Researcher: The target is a plasmid stabilisation system protein from Bacteroidales.

Target sequence: MLSIKWSNRAVKEKSDILRYWVKRNGTETYSEKIEAETDKAINLIVENRLIGEKVKNRDNVRRLTVMHDYAIYYTVIKNNLYILSFWDNRQDPERLEL

Starting binder: MTVAERLKKVLEQLEASGEADEDLLDEFLELLFDPDANFDDSEESRRRNQAMERTFKRIAKQFKDDPLVQQVYSIFLFVVMGPQ

Modelled complex:
Amino acid sequence: MLSIKWSNRAVKEKSDILRYWVKRNGTETYSEKIEAETDKAINLIVENRLIGEKVKNRDNVRRLTVMHDYAIYYTVIKNNLYILSFWDNRQDPERLEL
Amino acid sequence: MTVAERLKKVLEQLEASGEADEDLLDEFLELLFDPDANFDDSEESRRRNQAMERTFKRIAKQFKDDPLVQQVYSIFLFVVMGPQ
């Protein structure tokens, strides 16, 4: 069984996304869905650490999409699952031309 | 001493050792996930983070065949420098 380790970056990234949607919607419903789908995604990774796709130029890091718009970046060392980033795919820095 | 400053020192010790020292790599990894770790965007922090990146890149090149070095380097890049 893998021990799950969240980086402070990933915690903050997810927290900022959740708070954004609470403020935007005036309710917690969508943010609660994001949390539930994130938990499901983590369980899938625990059952099959190879489920995510390899990150370009970082063969030892994988990403798994959550609800189309988000990605969990992760890697496994021994019995620890490291959650490196929780990323909003629409905030790609390379799309700053918009 | 901040966690980020401790990270920099451990990385310097790792380079100075000339080895893929597993104890130093484990210490570095633990600090990366320390609850008090903060890699904020201040000018001083960016300079420190970039200096660490240059140092770890040298270490990663020296130990390109060591899986633990490569994994911890990738974790460093994501946690400290941000998603690439």

Modeller: All structures and outcomes here are computed predictions, and none has been confirmed by experiment.

Researcher: What do Q71E and F78I do in the binder's fourth helix?

Modeller: Predicted affinity is higher, and this variant becomes the reference. E71 still touches target N60 but gives up the glutamine's contact with target I77 and its hydrogen bonds to target T75 and V76. I78 retains the backbone hydrogen bond to target R9 and the packing against V61 and L84, while trading Y73 for R58. Binder Q70 and S74 shift toward target D59 and R58. The compact isoleucine may seat the helix better, though neither edit is tested alone.

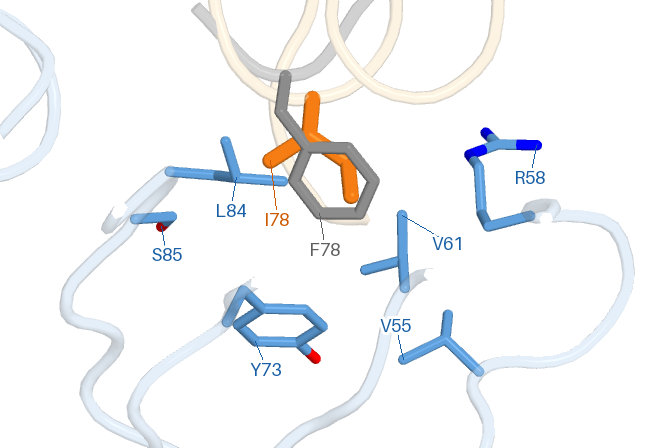
F78I beside target R58, V61, Y73 and L84, with the old side chain gray, the new one orange and target residues blue. Dashes in these pictures mark polar contacts in a single prediction; the text goes by what most predictions agree on, which may be fewer bonds.

Researcher: What about I78W?

Modeller: Predicted affinity is much lower. Tryptophan reaches additional target residues, Y73, S85 and L96, and hydrogen-bonds to S85. However, the backbone bond to target R9 goes, as do contacts from binder Q70 and S74 to the target's R58–D59 loop. The bulky ring probably displaces the helix.

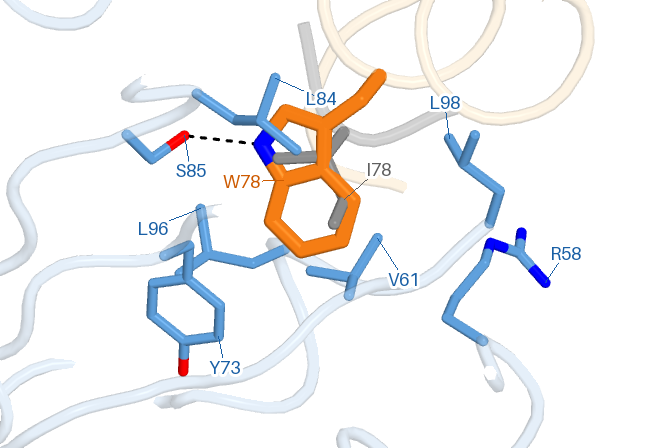
I78W among target R58, V61, Y73, L84, S85 and L96.

Researcher: And A37H with I75R?

Modeller: That pair has far lower predicted affinity. In a binder loop, H37 preserves the backbone bond to target N8. R75 adds target I77 to its contacts with T75 and L84, while binder L29 leaves target Y82. A charge on this largely nonpolar patch could be costly, but the histidine may also contribute.

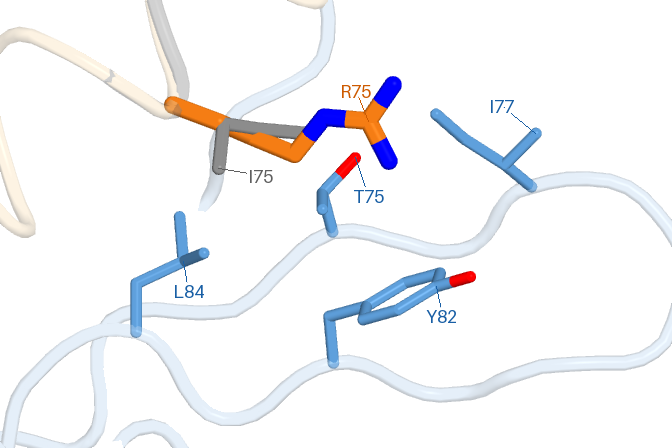
I75R near target T75, I77, Y82 and L84.

Researcher: How does I78L compare with the reference?

Modeller: Its predicted affinity is much lower. Leucine holds on to target R9 and L84 but exchanges R58 and V61 for L98, and binder Q70 and S74 again lose contacts with the target loop. Since leucine and isoleucine are isomers, the position of the branch seems to matter.

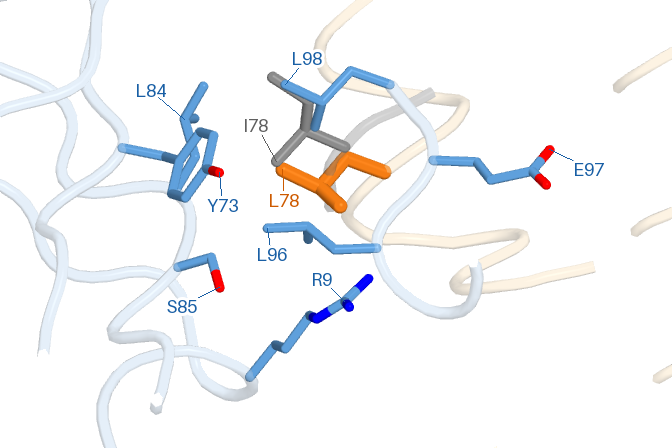
I78L with target R9, Y73, L84 and L98.

Researcher: Suppose S74G is combined with I78S.

Modeller: Predicted affinity falls sharply. G74 only grazes target R58 and lacks serine's hydrogen bond to the D59 backbone. S78 hydrogen-bonds to target R58 but abandons V61 and L84. Lost nonpolar packing and a more flexible helix are both plausible causes.

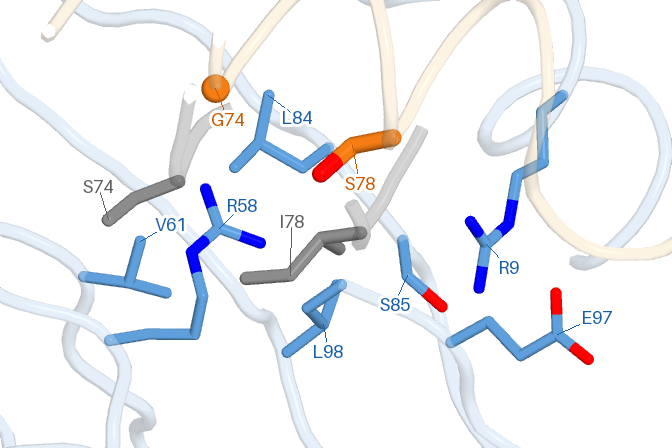
I78S and S74G near target R9, R58, V61 and L84.

Researcher: What follows from A37G and V80A?

Modeller: Predicted affinity is lower. Both binder positions keep their backbone bonds, 37 to target N8 and 80 to target R9, although binder S74 stops packing against target D59. The contacts explain little here.

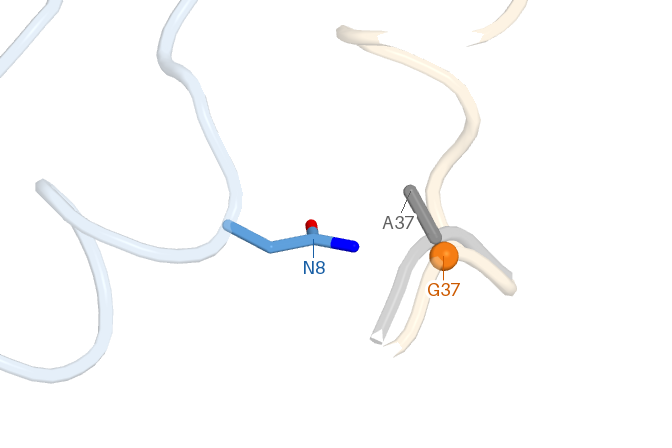
A37G next to target N8.

Researcher: How does K57E fare together with I78M?

Modeller: The variant is far lower in predicted affinity. Position 57, in the binder's third helix, makes no lasting target contact either way. M78 packs against target Y73 and L84 but loses R58 and V61, and binder P83 slips off target Y73 and S85. That suggests methionine fits poorly, though the charge reversal cannot be excluded.

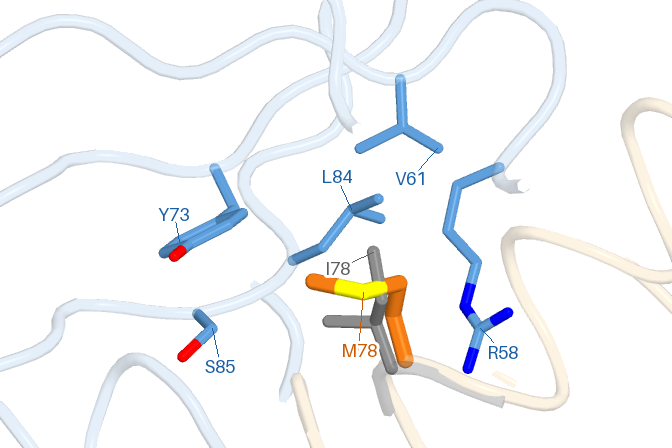
I78M beside target R58, V61, Y73 and L84.

Researcher: And K57R alone?

Modeller: Predicted affinity is about the same. The positive charge is conserved, and neither side chain engages the target steadily.

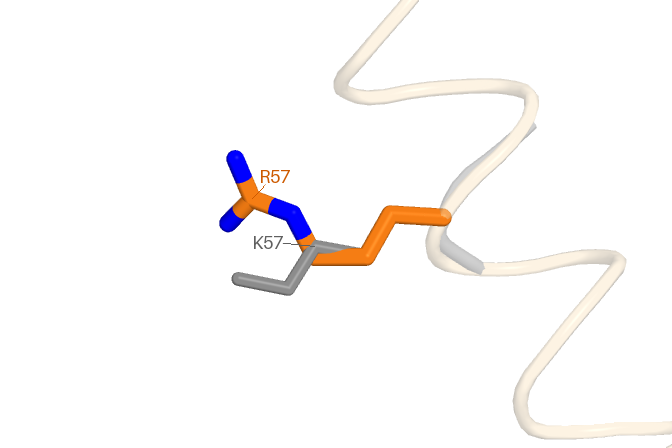
K57R, with no target residue close enough to draw.

Researcher: What happens with G82Q, in the binder's C-terminal loop?

Modeller: Predicted affinity drops a long way. Glycine merely brushes target R9, whereas Q82 forms a backbone bond to it. Yet binder Q70 loses target D59, and S74 swaps its R58 contact and D59 hydrogen bond for a bond to target N60. Glycine may permit a turn or close approach that glutamine cannot.

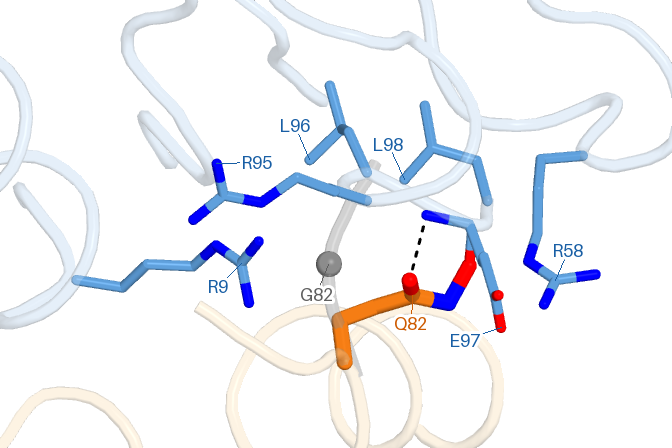
G82Q near target R9, R58 and R95 through L98.

Researcher: What about A51E?

Modeller: It leaves predicted affinity essentially unchanged. This third-helix position has no persistent target contact before or after, so the added charge probably has little to act on.

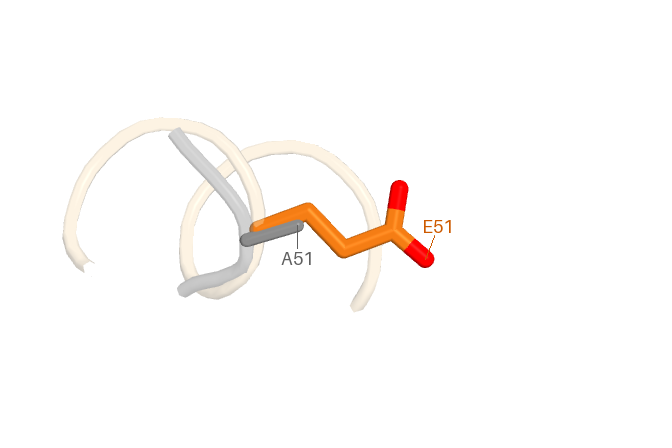
A51E, with no target residue within drawing range.

Researcher: What comes of E22T with I75L?

Modeller: Much lower predicted affinity. In the binder's second helix, threonine removes a marginal contact between glutamate and target K78. L75 adds target I77 and Y82 to T75 and L84, while binder D34 and P35 lose backbone bonds to target N8. Either crowding at 75 or losing an acid near the lysine could be responsible.

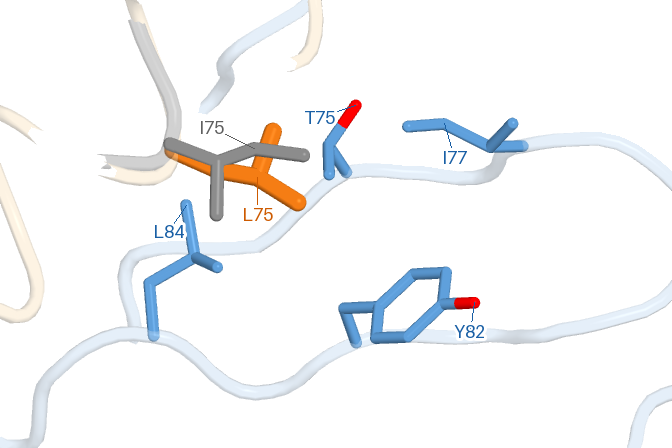
I75L among target T75, I77, Y82 and L84.

Researcher: And V79Q with P83I?

Modeller: Predicted affinity is again far lower. Binder V79 packs against target S7 and L84 and bonds to R9 through its backbone; glutamine replaces all this with hydrogen bonds to S7 and the L84 backbone. Binder P83 rests on target Y73, S85 and W87, all of which isoleucine leaves. Proline stacks well on aromatic rings, so its loss may matter, but the two effects cannot be separated.

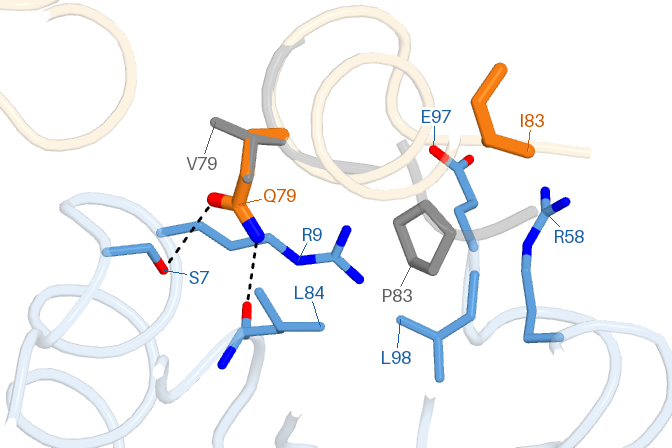
P83I and V79Q near target S7, R9, R58 and L84, with the old binder laid onto the new pose.

Researcher: What does reversing the charge with E71R do?

Modeller: Predicted affinity hardly moves. Arginine keeps target N60 and adds packing on I77 and a hydrogen bond to the V76 backbone. Apparently neither the charge nor those extra contacts count for much here.

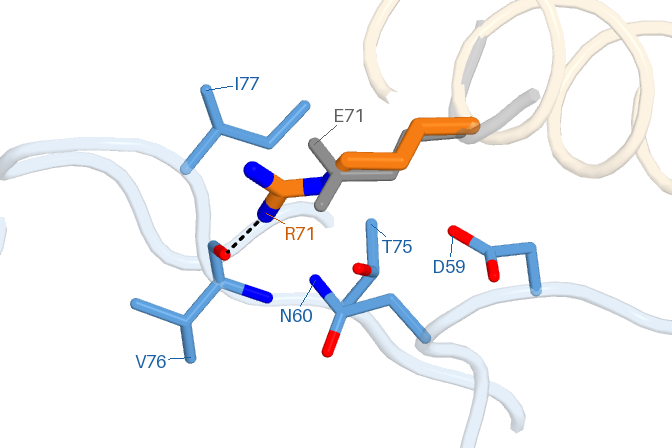
E71R beside target N60, V76 and I77.

Researcher: And Q70K?

Modeller: There is no appreciable change in predicted affinity. Lysine touches target D59 as glutamine does and adds a salt bridge. Giving up interactions with water may offset what the charge pair gains.

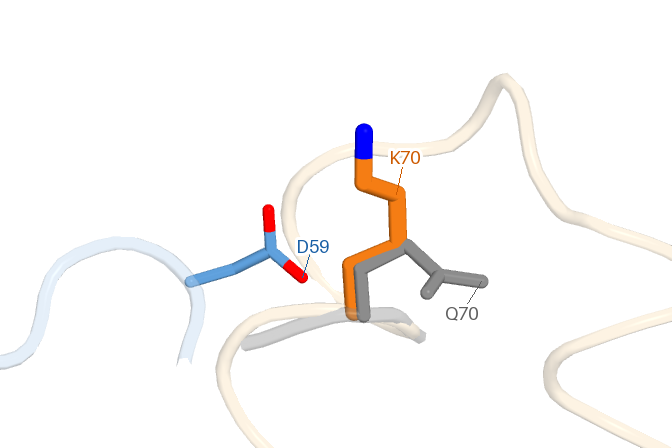
Q70K next to target D59.

Researcher: What if I78L is paired with Q84N?

Modeller: Predicted affinity is much lower. L78 loses target R9, R58 and V61, and at the binder's C-terminus the shorter asparagine forfeits glutamine's hydrogen bond to target Y73 and contact with W87. Leucine alone already causes a large fall, so the cost of Q84N is unclear.

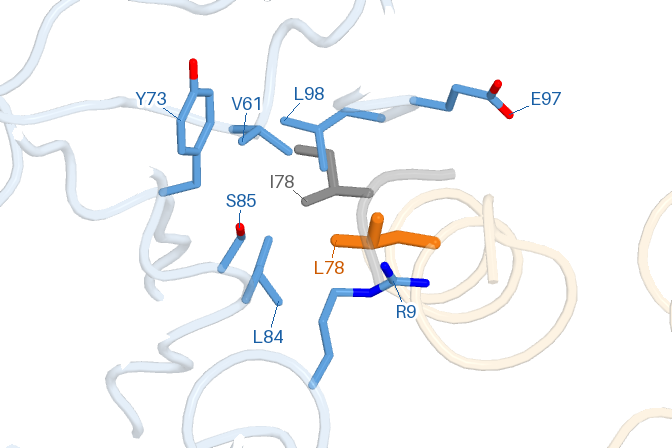
I78L near target R9, V61, Y73, L84 and L98.

Researcher: How about R46Y?

Modeller: Predicted affinity stays roughly level. Neither residue at this third-helix position settles against the target, which probably explains the tolerance.

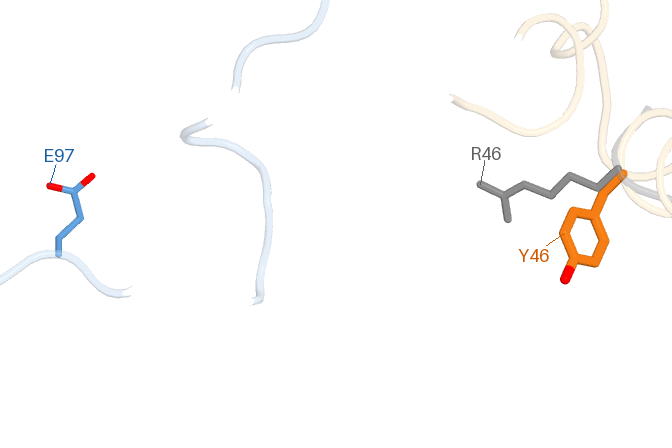
R46Y with target E97.

Researcher: And I75A?

Modeller: This gives higher predicted affinity and becomes the reference. Isoleucine packs against target T75 and L84, which alanine only skims. Binder L29 and E71 now reach target I77, although binder D34 and P35 lose their backbone bonds to target N8. A small, helix-favoring residue may let the binder settle more comfortably, consistent with the poorer arginine and leucine variants. The contacts alone do not explain the gain, since similar ones with target I77 appear in poorer variants.

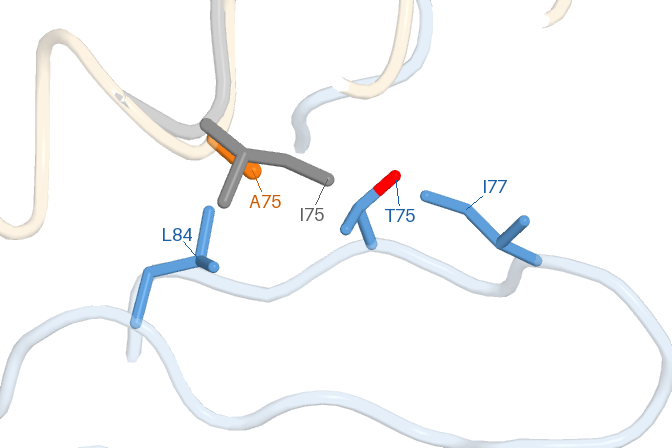
I75A beside target T75, I77 and L84.

Researcher: Which design is best overall?

Modeller: The one carrying Q71E, F78I and I75A. Its predicted affinity is far higher than the starting binder's, and its interface is modelled with confidence.

Final binder: MTVAERLKKVLEQLEASGEADEDLLDEFLELLFDPDANFDDSEESRRRNQAMERTFKRIAKQFKDDPLVQEVYSAFLIVVMGPQ

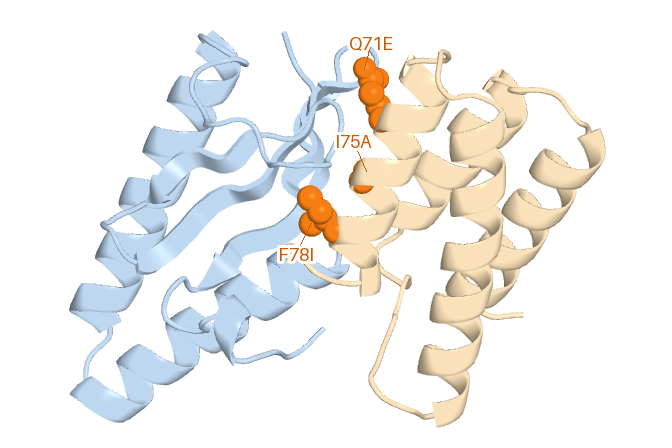
The final complex, with the target pale blue, the binder pale orange and side chains that differ from the start as orange spheres.

Researcher: So what does this target want from a binder?

Modeller: The predictions favor a helix whose side chains fit closely without excess bulk. At binder 78 they favor isoleucine, against target R58, V61, Y73 and L84; at 75, alanine; and at 82, glycine. Binder S74 meets the target's R58–D59 loop, V79 covers target S7 and L84, and P83 lies on target Y73 and W87. These seem worth keeping, although each is changed only in a pair.

The second helix supplies nonpolar L29 and F33 against the target's strands, and acidic E22 and D26 against target K78, though their individual contributions are untested. Backbone bonds hold target N8 and R9. Binder positions 46, 51, 57, 70 and 71 tolerate the single edits tried.

The predictions argue against tryptophan or leucine at binder 78 and glutamine at 82, and less directly against methionine or serine at 78 and large side chains at 75. Added contacts are no guarantee, especially when the helix loses its hold on target R58 and D59.